The starting design is a nanobody modelled against a peptidase S26 domain-containing protein from Streptosporangiales.

Target sequence: MRSRLHRRLLLLVVPLAASALLVARRRLVVVRVRGTSMVPTLQPGDRVLLRRAPAERLRRGQIVVLEPIGLEGQWGTGPLPDPAAADWLVKRIAAMPGDPVPEEVVDQQGLPAGTVVPPGQLVVLGDGVHSSDSRVWGYVPFDRVLGVMLRPLSSMS

Starting nanobody: QVQLQESGGGLVQAGGSLTLSCAVSGLTSFINEIGWFRQAPGKEREFVAAIILIRGKTYYTDSVKGRFTISRDNAKNTVFLQMNSLKPEDTAVYYCAATEDYLGNYRGDLGLWDYWGQGTQVTVSS

Predicted complex (target, then binder):
Amino acid sequence: MRSRLHRRLLLLVVPLAASALLVARRRLVVVRVRGTSMVPTLQPGDRVLLRRAPAERLRRGQIVVLEPIGLEGQWGTGPLPDPAAADWLVKRIAAMPGDPVPEEVVDQQGLPAGTVVPPGQLVVLGDGVHSSDSRVWGYVPFDRVLGVMLRPLSSMS
Amino acid sequence: QVQLQESGGGLVQAGGSLTLSCAVSGLTSFINEIGWFRQAPGKEREFVAAIILIRGKTYYTDSVKGRFTISRDNAKNTVFLQMNSLKPEDTAVYYCAATEDYLGNYRGDLGLWDYWGQGTQVTVSS
Repeated sequence: MRSRLHRRLLLLVVPLAASALLVARRRLVVVRVRGTSMVPTLQPGDRVLLRRAPAERLRRGQIVVLEPIGLEGQWGTGPLPDPAAADWLVKRIAAMPGDPVPEEVVDQQGLPAGTVVPPGQLVVLGDGVHSSDSRVWGYVPFDRVLGVMLRPLSSMS
Repeated sequence: QVQLQESGGGLVQAGGSLTLSCAVSGLTSFINEIGWFRQAPGKEREFVAAIILIRGKTYYTDSVKGRFTISRDNAKNTVFLQMNSLKPEDTAVYYCAATEDYLGNYRGDLGLWDYWGQGTQVTVSS
């Protein structure tokens, strides 16, 4: 009786644990920070561990990794590229849908005062004083976000 | 990876015109601004003009405003500096530069520009 119960528990727990590990492995990505847009929070050359995240898990204040806007000023559509095969930007979410657009973005984008972020879009800013971000690009679509930074993996300097 | 090559320099009479070209290889979506600088003999390198690539917005130092025009050929990854009404004071080596940053009021800070060309000589005779 006990050995049959232990065998049934092992048959359930082991597959569930293996599935959880496979999901966790697919959701974690490491990227390298470029440029000074996140100084002093992140330094050029820092590596960051990120969790791939669906749109409904995004929140103001999170540091996100996103696909760059195209050279013609157009956002990509469809699936994101393989994280290992592409270049990525790191920025902070400054505003979510329904939040007021930050004043500097309002001014740089020529938006009416009191404009709020539309559905499906983000406003992102770098922490660095020279960040190229939503001040230049405007809104960022949710589907261009690869994931949310969990923690930096920076080396001690 | 990003490389810049200037061309189009030369000798021109005062009041004349000249077009400089900056060919950009290895251009990525990380490059935000491309600009022109100049360095006259015995002087520090100074900002001339810049363009934000994805928006086409342009910036000029006061001494060239109305005379110089920066532009981009989207198809060829080339940035131009059209120089009209040239003066002997415009004589300098002209450099193309690129940055991943949004520089705002700090475009004159040479340390904020990540990539530089070799330079092309412009000489304006009186």

All structures here are computed, and so is every verdict on whether a change strengthens, weakens or maintains binding. Residues are numbered sequentially along each chain, not by an antibody scheme.

The nanobody sits mainly on target loops. In its CDR1, Phe30 lies against the target's Arg34, Pro68, Asp87, Trp88 and Leu89. In CDR2, Ile54 meets the target's Ile69, Leu71, Val136 and Trp137. CDR3 gathers around target His130, while its Glu100 forms a salt bridge with target Arg34. This design is the first running best, and each round changes whichever design holds that place.

## Round 1: positions 29 and 103

Ser29 to Tyr in CDR1 and Leu103 to Tyr in CDR3 give a variant predicted to bind more weakly. Ser29 had hydrogen-bonded to the backbone of target Ile69, and Leu103 had rested against target His130. Both replacements are bulkier, but the variant cannot be placed reliably, so their contacts are unknown. Neither is kept.

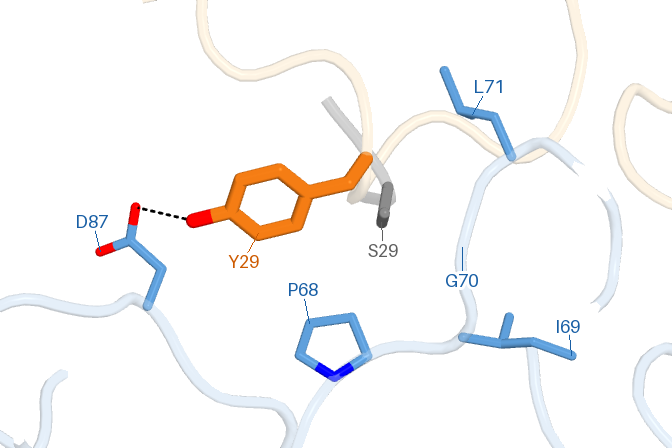
Ser29 to Tyr near target Pro68, Ile69 and Leu71, with the old side chain gray, the new one orange and target residues blue. In every panel, a dashed line is a polar contact in that particular model; the discussion ignores those that don't recur across predictions.

## Round 2: positions 30 and 55

With Phe30 to Lys and, in CDR2, Arg55 to Asn, the design is predicted to bind far more weakly. No dependable pose emerges. Lysine may suit the phenyl ring's site poorly, bringing positive charge near target Arg34, and asparagine may fall short of target Val136, which Arg55 touched. Both are discarded.

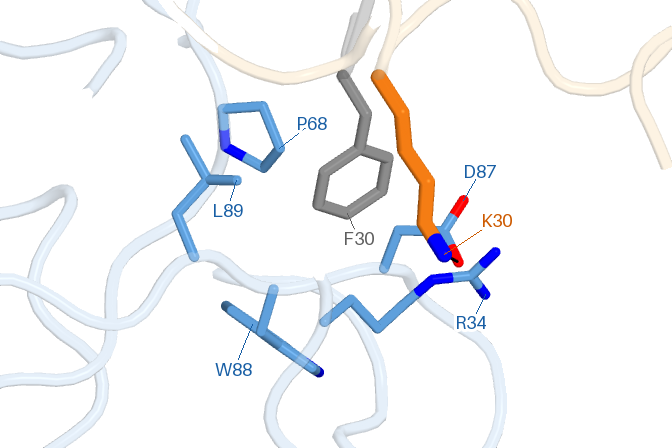
Phe30 to Lys among target Arg34, Pro68, Asp87, Trp88 and Leu89.

## Round 3: positions 28 and 30

Changing Thr28 to Phe and Phe30 to Val, both in CDR1, yields a design predicted to bind more weakly. Thr28 only grazed target Leu71, whereas Phe30 covered a broad patch. Valine is hydrophobic but perhaps too small to replace it, although the pose is too uncertain to tell. The starting design stands.

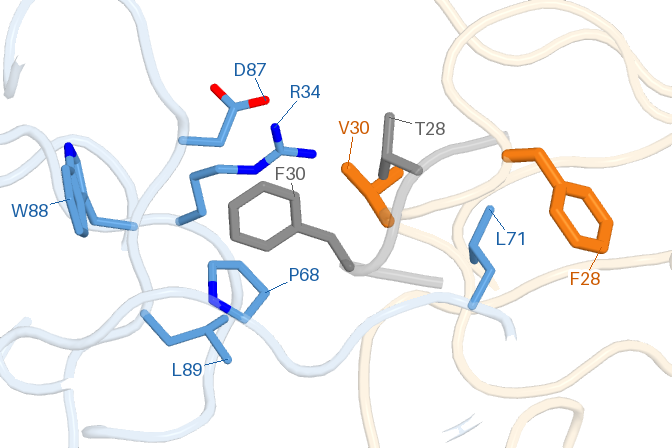
Phe30 to Val and Thr28 to Phe, overlaid on the earlier pose, near target Arg34, Pro68, Leu71 and Trp88.

## Round 4: positions 29 and 106

Ser29 to Tyr, paired with Tyr106 to Asp in CDR3, is predicted to bind more tightly. Tyr29 trades the hydrogen bond to target Ile69 for contact with target Pro68. Asp106 stays against target His130 and adds a hydrogen bond, as a carboxylate readily can with histidine. Meanwhile Phe30 leaves target Trp88, and Asp101 loses its hydrogen bond to target Thr36. The changes share the credit and enter the running best.

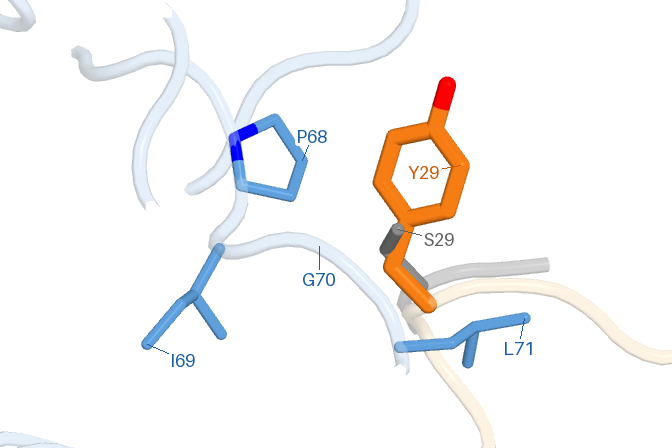
Ser29 to Tyr beside target Pro68, Ile69, Gly70 and Leu71.

## Round 5: positions 103 and 112

Two CDR3 changes, Leu103 to Lys and Leu112 to Tyr, make a variant predicted to bind far more weakly. Both leucines lay against target His130. A charge and a larger ring may disturb that nonpolar fit, but there is no trustworthy pose to confirm it. The leucines stay.

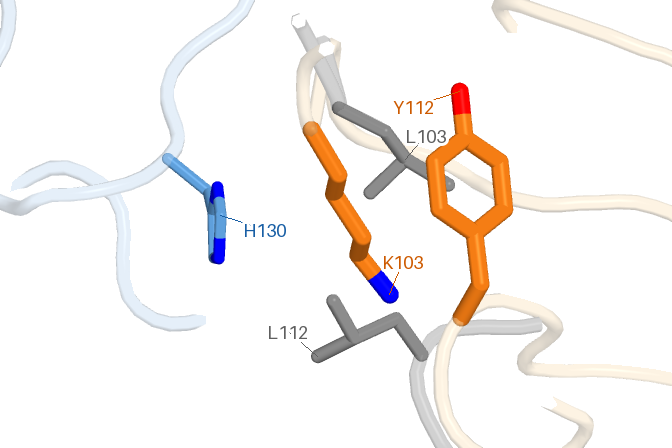
Leu103 to Lys and Leu112 to Tyr around target His130.

## Round 6: positions 103 and 115

After Leu103 to Glu and Tyr115 to Ser, both in CDR3, the nanobody is predicted to bind far more weakly. Its placement is uncertain. Tyr115 merely brushed target Arg34, so suspicion falls on position 103, where neither charge has fared well beside target His130. Tyr115 could also be supporting its own loop, however. Both changes are dropped.

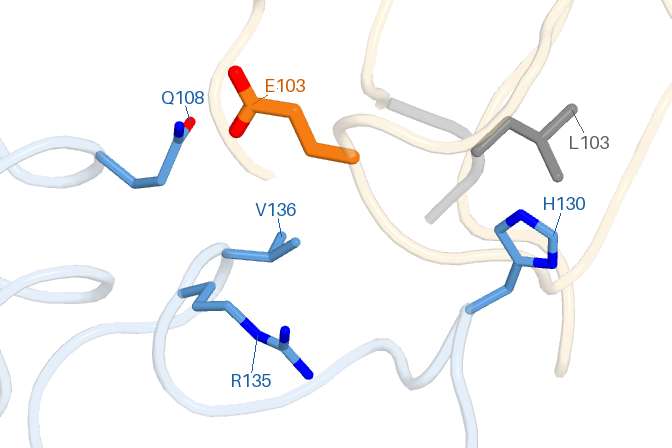
Leu103 to Glu, overlaid on the earlier pose, near target Gln108, His130, Arg135 and Val136.

## Round 7: positions 30 and 102

Phe30 to Trp with Tyr102 to Ser in CDR3 is predicted to bind about as tightly as the running best. Trp30 keeps target Arg34 but loses Asp87. Ser102 gives up target Gln108 and Val136, yet still touches Ser132 and keeps the backbone-to-backbone hydrogen bond with His130. That bond needs no particular side chain, which may explain the tolerance. The running best is unchanged.

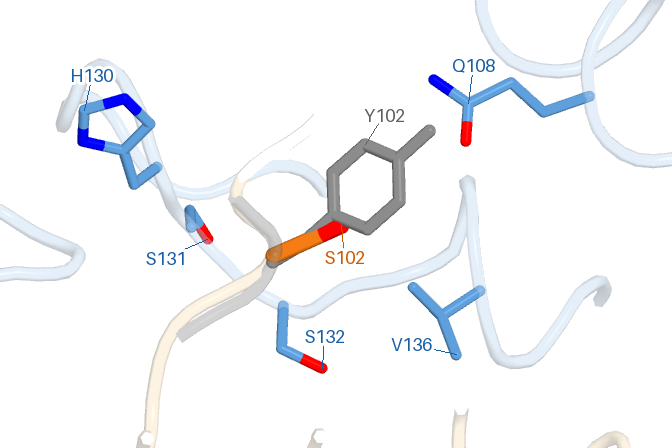
Tyr102 to Ser near target Gln108, His130, Ser132 and Val136.

## Round 8: positions 29 and 103

The variant carrying Tyr29 to Lys and Leu103 to Tyr is predicted to bind more weakly. Lys29 leaves target Pro68 for a salt bridge with Asp87. Tyr103 still touches target His130, but neighbouring Tyr102 loses its backbone bond to that histidine and its contact with target Ser132. The larger residue may displace the loop, outweighing the salt bridge. Neither change is retained.

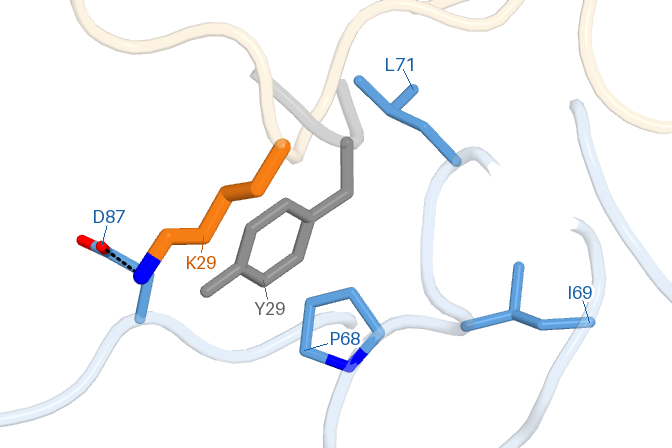
Tyr29 to Lys near target Pro68, Ile69, Leu71 and Asp87.

## Round 9: positions 55, 101 and 106

Together, Arg55 to Lys, Asp101 to Gly in CDR3 and Asp106 to Tyr give a design predicted to bind more weakly. Lys55 reaches target Gly73 and makes a backbone bond with Leu71, but Gly101 only skims target His130, and Tyr106 has no lasting contact. Binder Ile54 loses target Leu71 and Trp137, and Glu100 swaps its salt bridge for a hydrogen bond to the backbone of target Thr36. Scattered gains apparently fail to compensate, and all three changes are dropped.

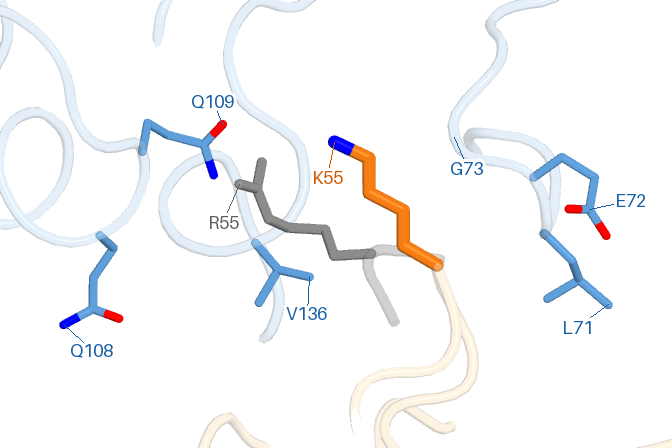
Arg55 to Lys near target Leu71, Gly73, Gln109 and Val136.

## Round 10: positions 29 and 112

Tyr29 to Phe plus Leu112 to Val is predicted to bind more weakly. Phe29 keeps target Pro68 and adds Asp87, and framework Asn74 gains a hydrogen bond to target Glu72. The shorter Val112, though, hardly reaches target His130, a plausible source of the loss. The running best stands.

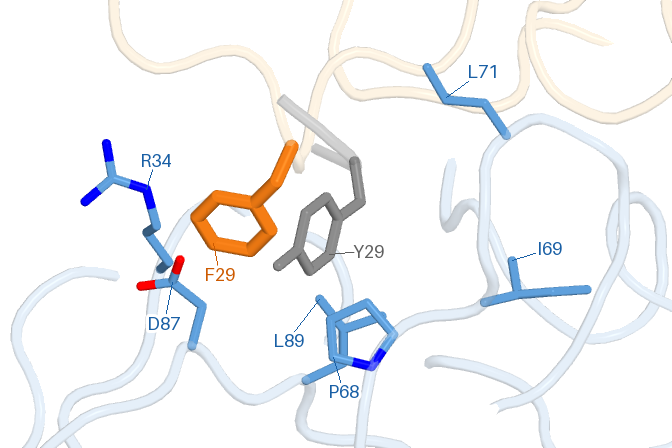
Tyr29 to Phe near target Pro68, Ile69 and Asp87.

## Round 11: positions 53 and 54

In CDR2, Leu53 to Met and Ile54 to Asn produce a variant predicted to bind far more weakly. Leu53 only grazed target Leu71, while Ile54 sat among the target's Ile69, Leu71, Val136 and Trp137. A polar amide probably suits that hydrophobic site badly, though no reliable pose shows this. Both are rejected.

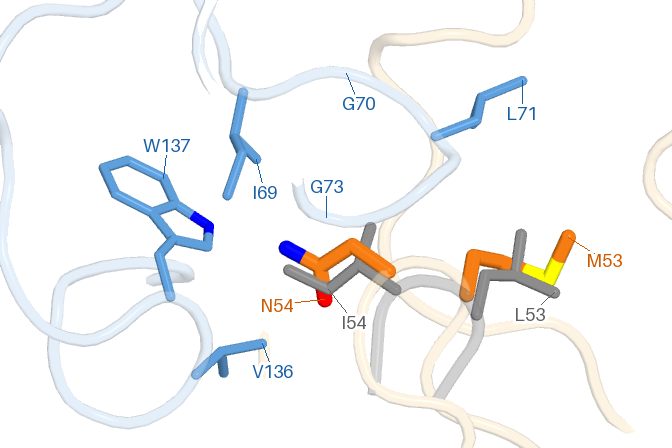
Ile54 to Asn and Leu53 to Met near target Ile69, Leu71, Val136 and Trp137.

## Round 12: positions 106 and 112

With Asp106 to Ile and Leu112 to Ile, the design is predicted to bind far more weakly. The new contacts are uncertain. Isoleucine's side chain cannot make Asp106's hydrogen bond to target His130, and at position 112 it branches closer to the backbone than leucine, possibly fitting that histidine less well. Neither goes forward.

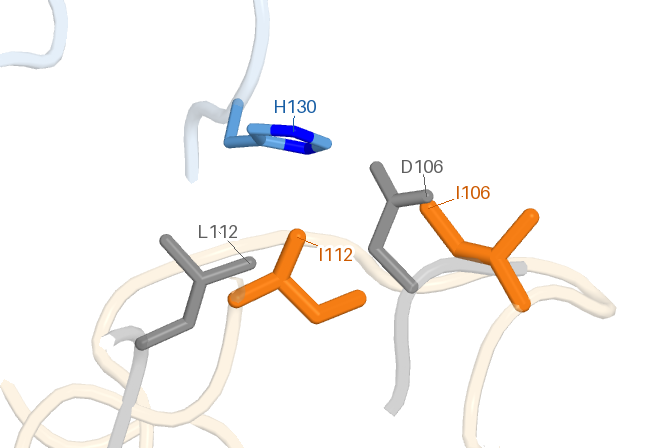
Asp106 to Ile and Leu112 to Ile around target His130.

## Round 13: positions 28 and 54

Thr28 to Trp combined with Ile54 to Met is predicted to bind far more weakly. Again the complex is poorly defined. Methionine remains hydrophobic, so the target's site around Val136 and Trp137 may select for shape too. Alternatively, a large ring may not fit at position 28, echoing round 3. Both are discarded.

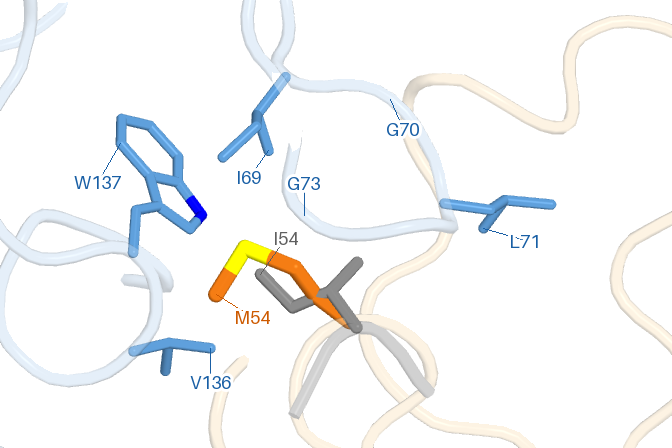
Ile54 to Met near target Ile69, Leu71, Val136 and Trp137.

## Round 14: positions 27, 54 and 101

Changing Leu27 to Phe in CDR1, Ile54 to Val and Asp101 to Val leaves a nanobody predicted to bind more weakly. Neither residue at position 27 holds a persistent contact. Val101 still touches target His130, although Leu103 no longer does. Val54, one carbon shorter, keeps only target Ile69, suggesting that it underfills the site. None is kept.

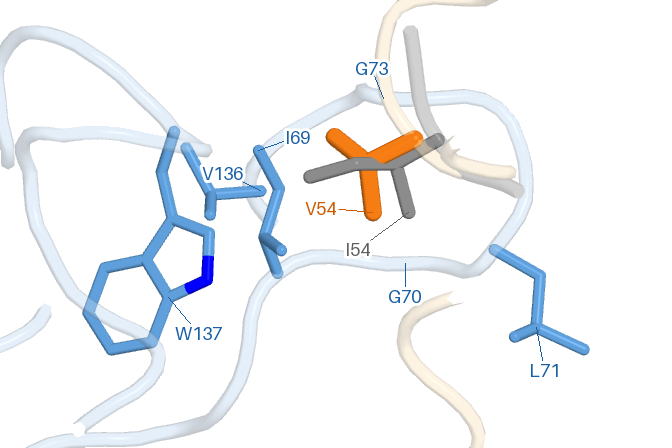
Ile54 to Val near target Ile69, Leu71, Val136 and Trp137.

## Round 15: positions 101 and 102

Asp101 to Lys with Tyr102 to Phe is predicted to bind more tightly. Lys101 stays against target His130. Phe102 loses the hydrogen bond to target Gln108 but still touches it, adds Arg135 and preserves the backbone bond with His130. Binder Asn32 now reaches target Val136, and Arg55 bonds to the backbone of target Gln108, while Glu100 loses its salt bridge. Closer contact with the target's helices may explain the gain. Both changes join the running best.

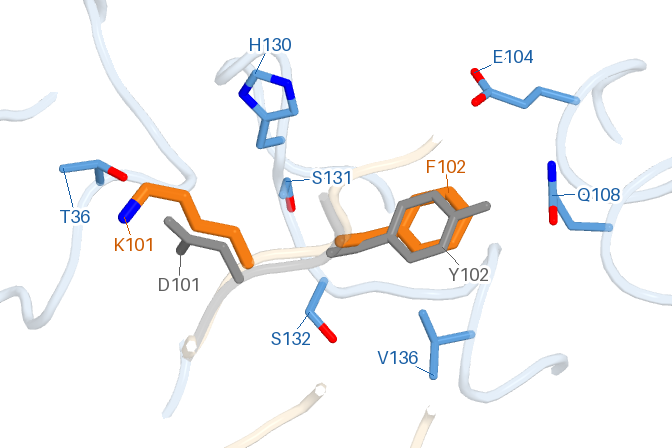
Tyr102 to Phe and Asp101 to Lys near target Thr36, Gln108, His130 and Val136.

## Round 16: positions 29, 32 and 102

Tyr29 to Ser, Asn32 to Thr in CDR1 and Phe102 to Tyr give a design predicted to bind more tightly. Ser29 leaves target Asp87 and recovers its bond to the Ile69 backbone, and Tyr102 regains its bond to target Gln108. Thr32, like asparagine, hydrogen-bonds to target Ser132 and touches Val136, which its methyl group may suit. Binder Leu27, Phe30 and Ile54 gain target Leu71, Pro68 and Gly73, respectively. All three changes are kept, their separate effects unresolved.

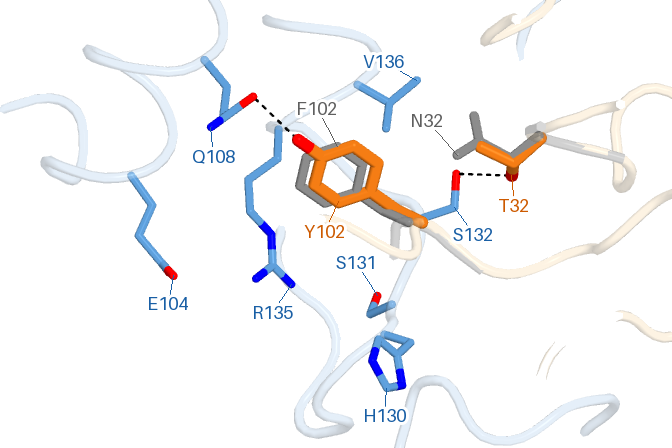
Phe102 to Tyr and Asn32 to Thr near target Gln108, His130, Ser132 and Val136.

## The resulting design

Round 16 gives the best design overall: QVQLQESGGGLVQAGGSLTLSCAVSGLTSFITEIGWFRQAPGKEREFVAAIILIRGKTYYTDSVKGRFTISRDNAKNTVFLQMNSLKPEDTAVYYCAATEKYLGNDRGDLGLWDYWGQGTQVTVSS

It has a confidently modelled interface and is predicted to bind far more tightly than the start. Only Asn32 to Thr, Asp101 to Lys and Tyr106 to Asp distinguish the two.

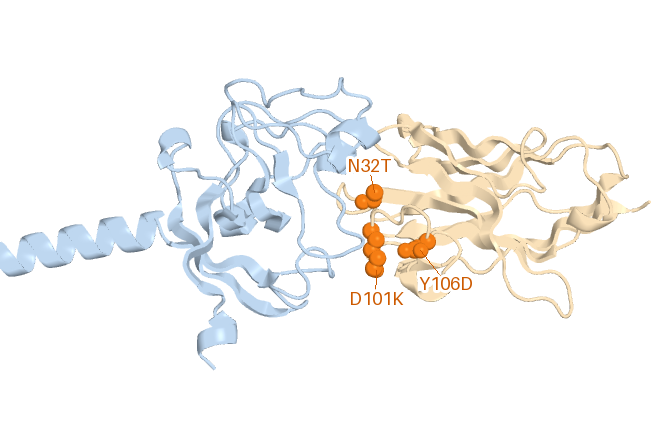
The final complex, target pale blue and binder pale orange, with side chains that differ from the start as orange spheres.

## What this target wants

Because changes came in groups, single-position preferences are inferences. The predictions favor an aromatic ring at binder position 30, by target Arg34, and isoleucine at 54, among target Ile69, Val136 and Trp137. Around target His130 they favor leucines at 103 and 112, a hydrogen-bonding aspartate at 106 and lysine at 101. Position 102 supplies a backbone bond there and accepts several side chains. Small hydroxyl-bearing residues at 29 and 32 suit the target's Ile69 backbone and Ser132, while Arg55 and Glu100 meet target Gln108 and Arg34.

The predictions argue against large rings at 28, lysine or valine at 30, charge or extra bulk at 103, and even conservative replacements at 54 and 112.